The target was NrdH-redoxin from Bacillaceae.

Target sequence: MKIELFTQDGCPPCEFLKNYLKEMNASYIEYNVSKDETAKKRMMFELDSFSTPTLIIDDEIIRGVQMEQIDAALQKR

Starting minibinder sequence: PSERELERRNIRRVYRLTDDPEIRRRMIRAVRKMARLPAARAAQKMLRQALESGGMNPRTFLSMLELYVERNQ

In silico complex, binder last:
Amino acid sequence: MKIELFTQDGCPPCEFLKNYLKEMNASYIEYNVSKDETAKKRMMFELDSFSTPTLIIDDEIIRGVQMEQIDAALQKR
Amino acid sequence: PSERELERRNIRRVYRLTDDPEIRRRMIRAVRKMARLPAARAAQKMLRQALESGGMNPRTFLSMLELYVERNQ
């Protein structure tokens, strides 16, 4: 399972999801769009997302703290 | 709501997002340019959703808005 999390500086919902994924023992790659221009362009123009957090679990794009969708995607492992 | 009403609401949201007068001015300019794009209504709704998500860093968000306008002109 591949998990990618897009974050930004000063993002409490992002910190919540990071803590949640750690509790679920789910490894993830973090992209901070405040510091990573390529990640910012990817989130905006490839994922059609203009806010953080944005999560990709395998090929499913989840915008915002959508806990039911996130849990369902994590259980598909 | 009309495109003008969507634009006015987004400008109010910019005022709530930041007190920095330079960031406000640049964000409002971007919001107005988005109202002139071919898909203005979709752009204004996307902007509303981003502004309402909470926790957006004003400087990061400004850079995203300006990049969006640049790409869609």

All structures and binding changes described here were predicted computationally, and none was measured.

## Mutant 1: F61R

The edit F61R replaced a phenylalanine in binder helix 4 that only grazed target F50. Predicted binding was reduced relative to the starting design, which remained the running best. R61 made no lasting target contact, although binder Q49 gained packing and a backbone hydrogen bond with target F50. The aromatic ring may have supported the binder's own fold.

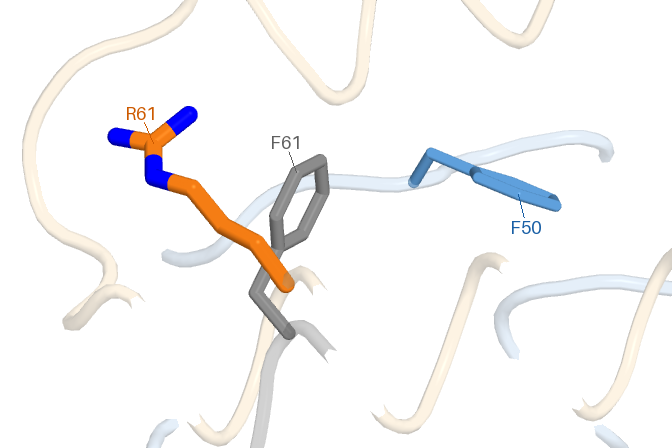
F61R beside target F50, with the old side chain in gray, the new one in orange and target residues in blue. Each close-up shows one of several predicted models, with close polar atoms joined by dashes; the text goes by what most predictions agree on, which may be fewer bonds.

## Mutant 2: L67I and R71M

L67I and R71M were combined in helix 4. Binder L67 had packed against target K41, M44 and F45, while R71 had touched F45 with its positive charge close to that of K41. The pair underperformed in silico. No reliable pose emerged, so contacts could not explain why, but removing the like charge was evidently insufficient in this combination.

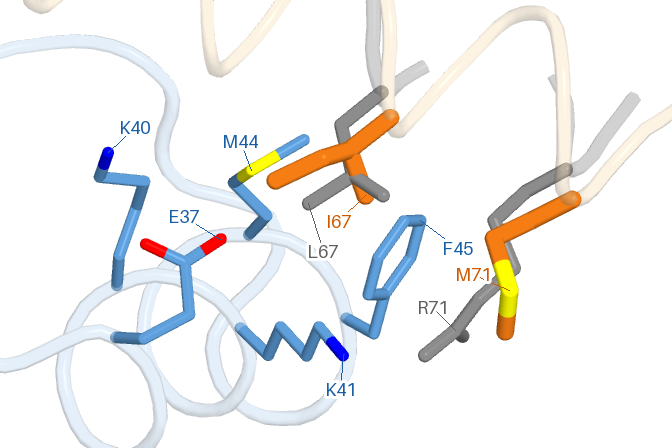
L67I and R71M with target K41, M44 and F45.

## Mutant 3: M56L

In the loop between helices 3 and 4, M56L altered a methionine that rested against target Q8 and S51. Predicted affinity was lower. The mutant could not be placed with confidence; possibly the branched leucine fitted less well than the longer, flexible methionine.

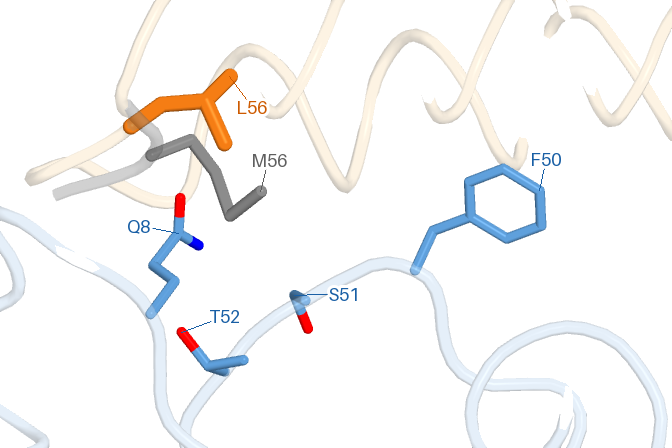
M56L with target Q8, F50, S51 and T52.

## Mutant 4: M64G

M64G removed a helix 4 side chain nestled among target K40, M43, M44 and F50. The calculation strongly disfavored this edit and gave no dependable complex. Glycine probably left a gap in the hydrophobic centre of the interface and may also have destabilized the helix.

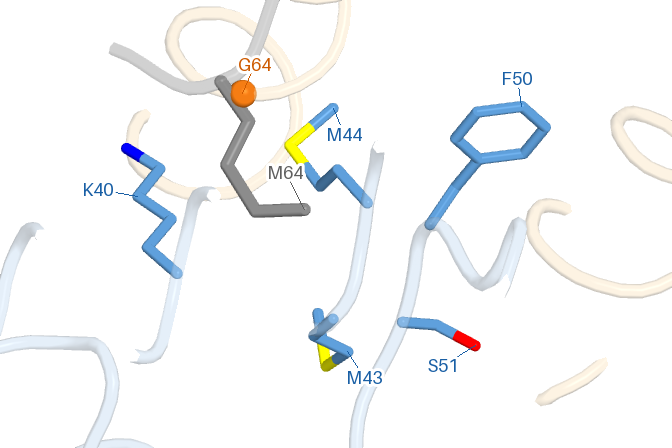
M64G among target K40, M43, M44 and F50.

## Mutant 5: L67M

L67M substituted an unbranched side chain for the leucine that contacted target K41, M44 and F45. This mutant was expected to be a weaker binder than the running best. Its placement was uncertain, but the result suggested that hydrophobic side chains were not interchangeable here.

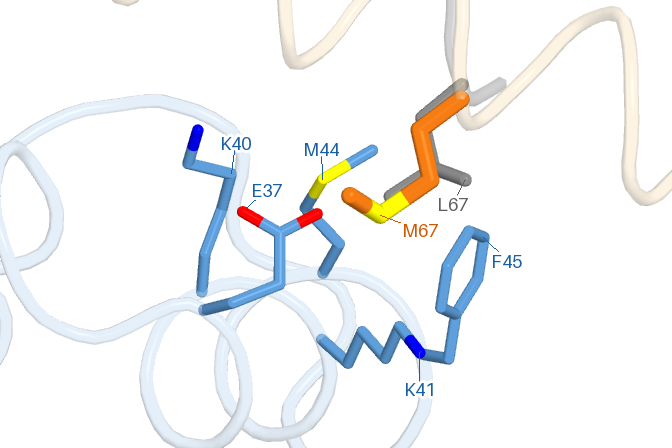
L67M with target K41, M44 and F45.

## Mutant 6: L67I and R71E

L67I was next paired with R71E, changing the leucine that lay against target K41, M44 and F45 and reversing the charge of the arginine beside K41 and F45. Predicted binding was greatly improved, and both edits were carried forward in the new running best.

I67 kept the leucine's partners, while E71 formed a salt bridge with target K41 and still touched F45. In helix 3, binder K45 gained a salt bridge with target D48 and packing against F50, and binder Q49 hydrogen-bonded to the F50 backbone, whereas binder A50 lost contact with F50. Only position 71 distinguished this design from mutant 2, so turning repulsion into attraction was the likely source of the gain. The contribution of L67I was not isolated.

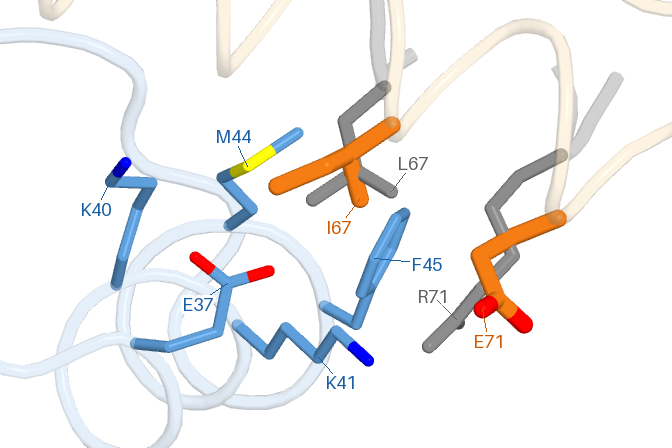
L67I and R71E with target K41, M44 and F45.

## Mutant 7: T60R and Y68W

T60R and Y68W enlarged two helix 4 residues. In the running best, T60 touched target V33 and hydrogen-bonded to S34, and Y68 lay against target M44 and F45. Predicted affinity was much lower, and no convincing pose was found. Either larger side chain might have crowded the interface, but their effects could not be separated.

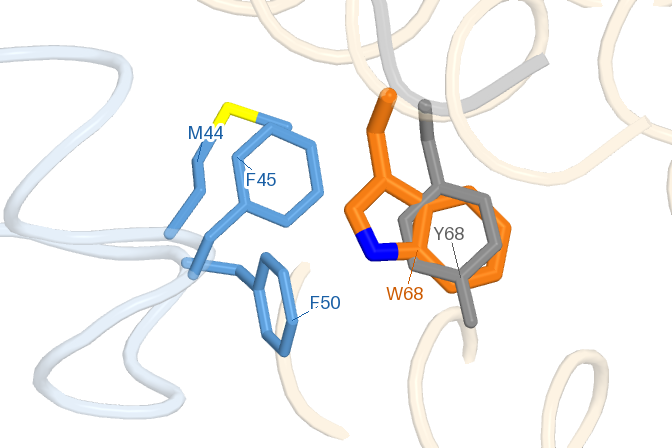
Y68W, superimposed on the earlier design's pose, with target M44, F45 and F50.

## Mutant 8: M56S

M56S put a small polar residue in place of the loop methionine that contacted target Q8 and S51. The mutant underperformed by a wide margin in silico, with no well-defined binding mode. Together with M56L, this suggested that the site favored the reach and flexibility of methionine.

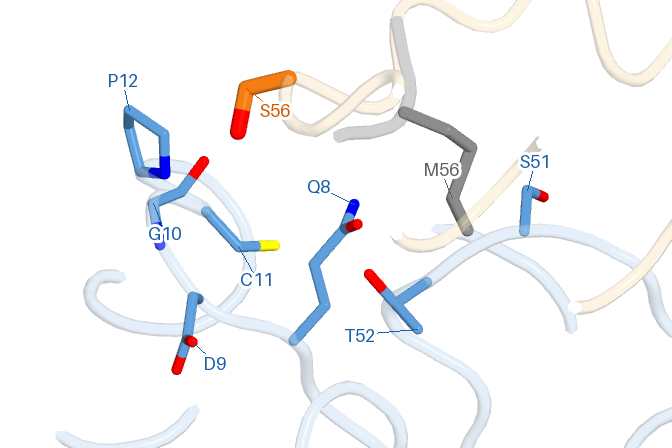
M56S, superimposed on the earlier design's pose, with target residues including Q8 and S51.

## Mutant 9: N57L

N57L changed the adjacent loop residue, which had formed a backbone hydrogen bond with target Q8. Predicted binding was sharply reduced, and the complex could not be modelled reliably. Because asparagine adopts turn conformations less accessible to leucine, the edit may have distorted the loop.

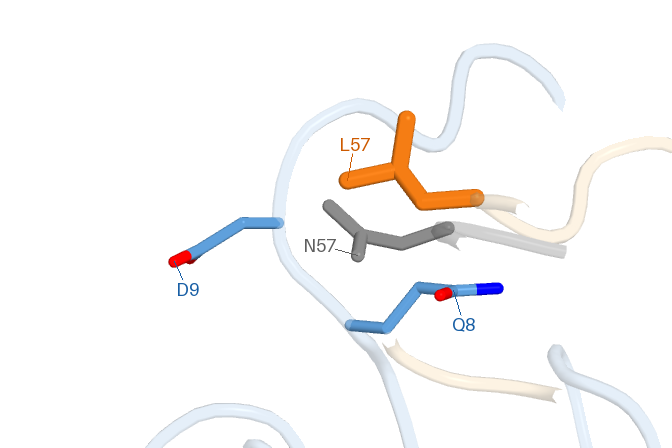
N57L with target Q8 and D9.

## Mutant 10: M46Q

In helix 3, M46Q introduced an amide where methionine had leaned on target F50. The edit was heavily disfavored by the calculation. Q46 still touched F50, binder A50 regained contact with it, and binder G55 made a backbone hydrogen bond to target Q8. However, binder K45 lost its contacts with target D48 and F50, and Q49 lost its hydrogen bond. A polar group beside the aromatic ring may have shifted the helix.

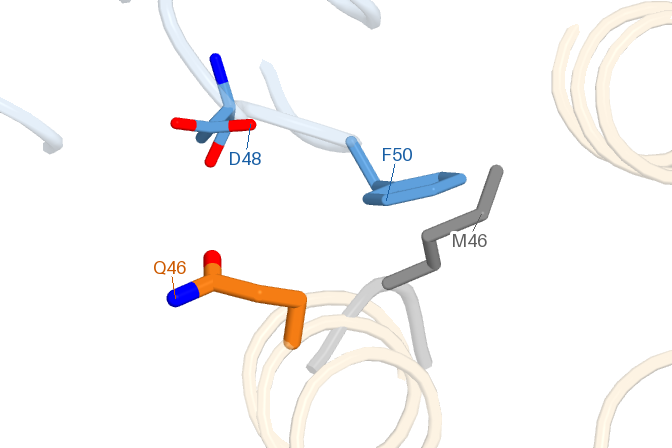
M46Q with target D48 and F50, the earlier binder overlaid on the new pose.

## Mutant 11: M34F

M34F placed an aromatic ring in helix 2, where the methionine had no persistent target contact. The result was expected to be a much weaker binder. With no trustworthy pose, the cause remained unclear, although the rigid ring may have disturbed packing between the binder's helices.

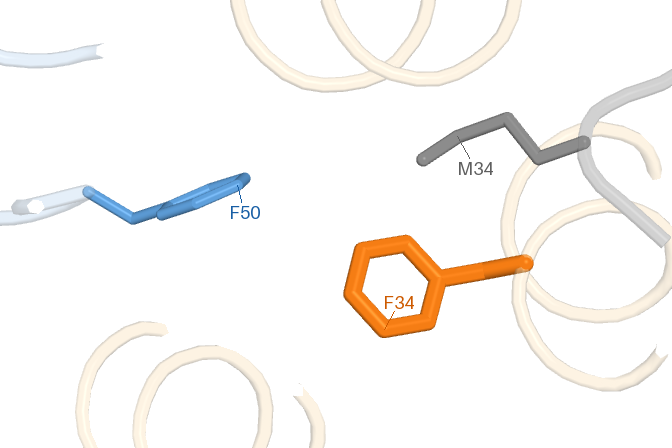
M34F with target F50.

## Mutant 12: R12E

R12E reversed a charge in helix 1, at a residue with no stable contact with the target. Predicted affinity was higher, and R12E joined L67I and R71E in the running best. E12 did not engage the target either, so contacts did not explain the gain. It may have eased repulsion within the arginine-rich binder.

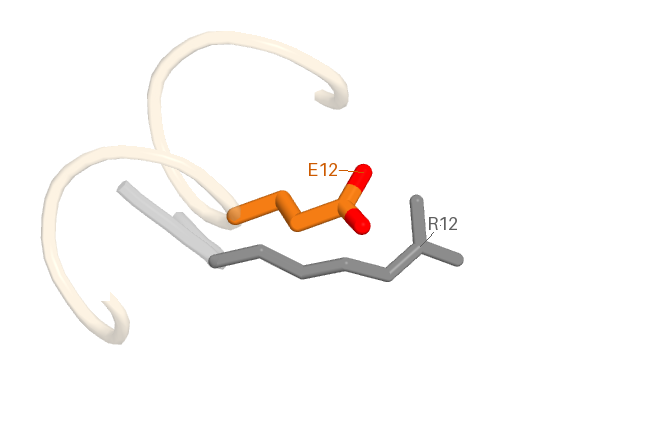
R12E, with no target residue near enough to be shown.

## Mutant 13: S63D and E71N

S63D and E71N moved a negative charge along helix 4. Binder S63 had hydrogen-bonded to target K40, and E71 had paired with target K41 while touching F45. The calculation strongly disfavored the combination, and its geometry was unresolved. Asparagine could not preserve the salt bridge, and aspartate generally suits helices poorly, so either edit could have been responsible.

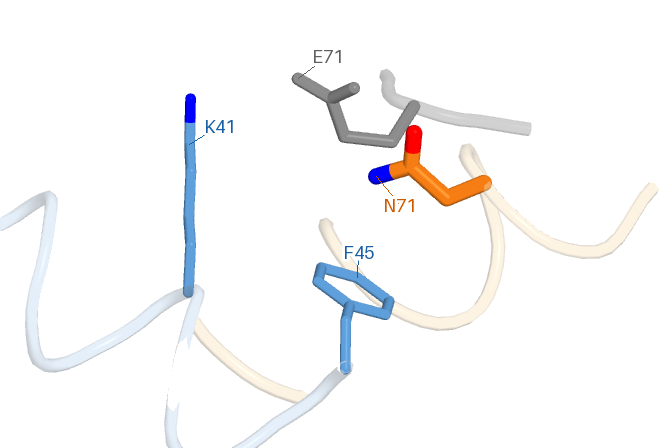
E71N with target K41 and F45.

## Mutant 14: E3D

E3D shortened an acidic side chain in helix 1 that had no consistent target partner. Predicted binding was greatly reduced. D3 also stayed off the target, yet the contacts of binder K45 and the Q49 hydrogen bond disappeared, while binder A50 and Y68 met target F50. How so distant an edit caused this shift was not apparent.

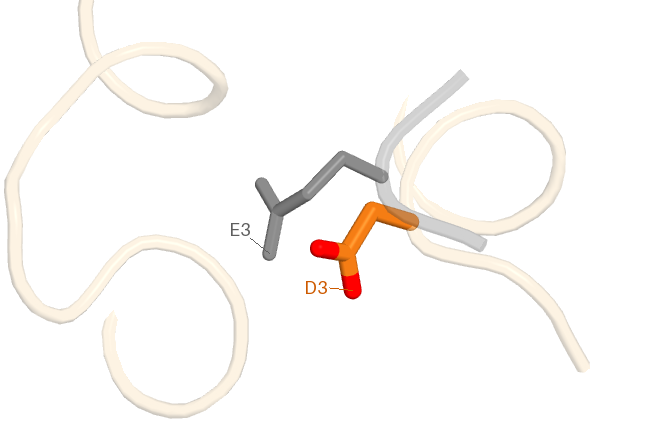
E3D, with the earlier binder overlaid on the new pose and no target residue close enough to draw.

## Mutant 15: E71F

E71F exchanged the glutamate that formed a salt bridge with target K41 and touched F45 for an aromatic residue. Predicted affinity was far lower. Although no credible pose was obtained, the result agreed with the earlier inference that position 71 benefited more from negative charge than from hydrophobic surface.

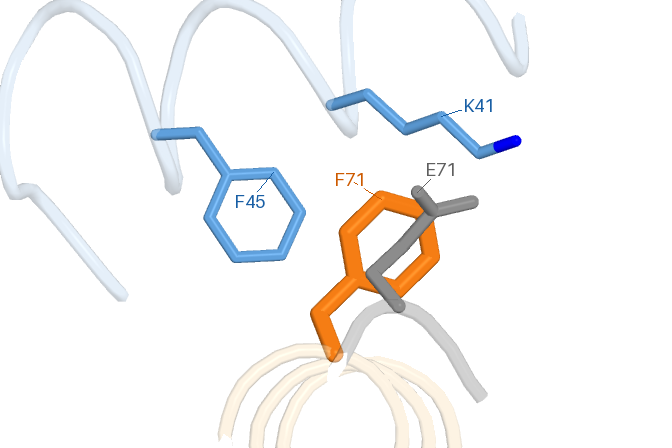
E71F with target K41 and F45.

## Mutant 16: S63E

S63E placed a longer, acidic side chain where serine had hydrogen-bonded to target K40. In silico, the mutant substantially underperformed the running best. E63 formed a salt bridge with K40, binder M34 and A50 gained contact with target F50, and binder M46 reached target D48. The contacts of binder K45 and the Q49 hydrogen bond were again lost, suggesting that the new ion pair came at the expense of helix 3 positioning.

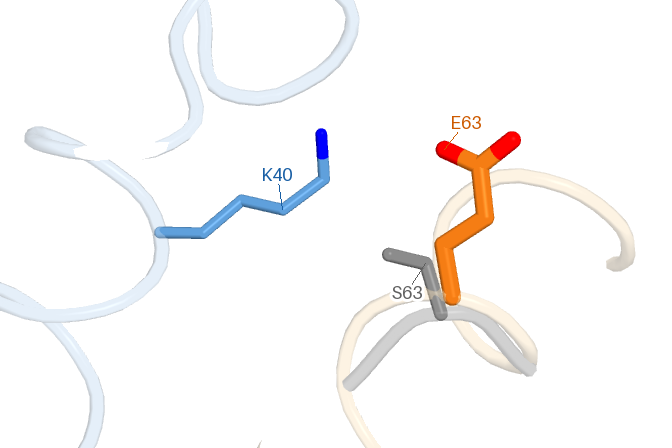
S63E with target K40.

## The final design and the target's preferences

The best design overall was mutant 12, which carried R12E, L67I and R71E. Its interface was modelled with confidence, and its predicted binding was greatly improved over the start.

Final sequence: PSERELERRNIERVYRLTDDPEIRRRMIRAVRKMARLPAARAAQKMLRQALESGGMNPRTFLSMLEIYVEENQ

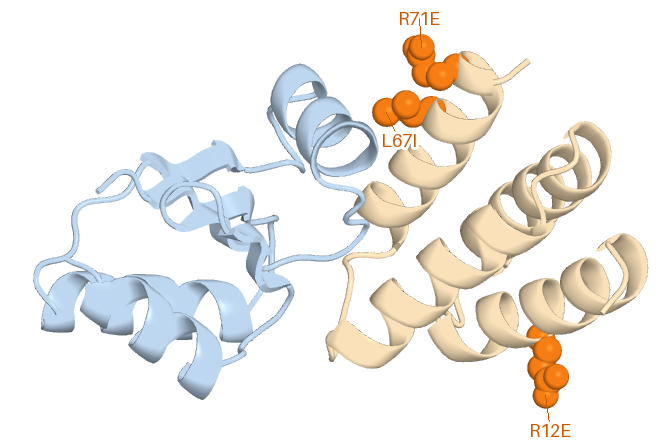
The final complex, with the target in pale blue, the binder in pale orange and side chains differing from the start as orange spheres.

The predictions favored a hydrophobic centre in which binder M46, M64, I67 and Y68 together covered target M43, M44, F45 and F50. Complementary charges flanked it, with glutamate at binder position 71 facing target K41 and lysine at position 45 facing target D48, supported by the hydrogen bond from binder Q49 to the F50 backbone. Small hydroxyl-bearing residues at binder positions 60 and 63 suited target S34 and K40, and the binder loop fared best with M56 and N57 against target Q8.

The calculation disfavored removing the side chain at binder position 64, making 46 polar, shortening 56, placing leucine at 57 or giving up the negative charge at 71. An added salt bridge at 63 did not help when helix 3 contacts were lost with it. Beyond the direct contacts, the predictions favored glutamate at binder position 12 and leaving E3, M34 and F61 in place.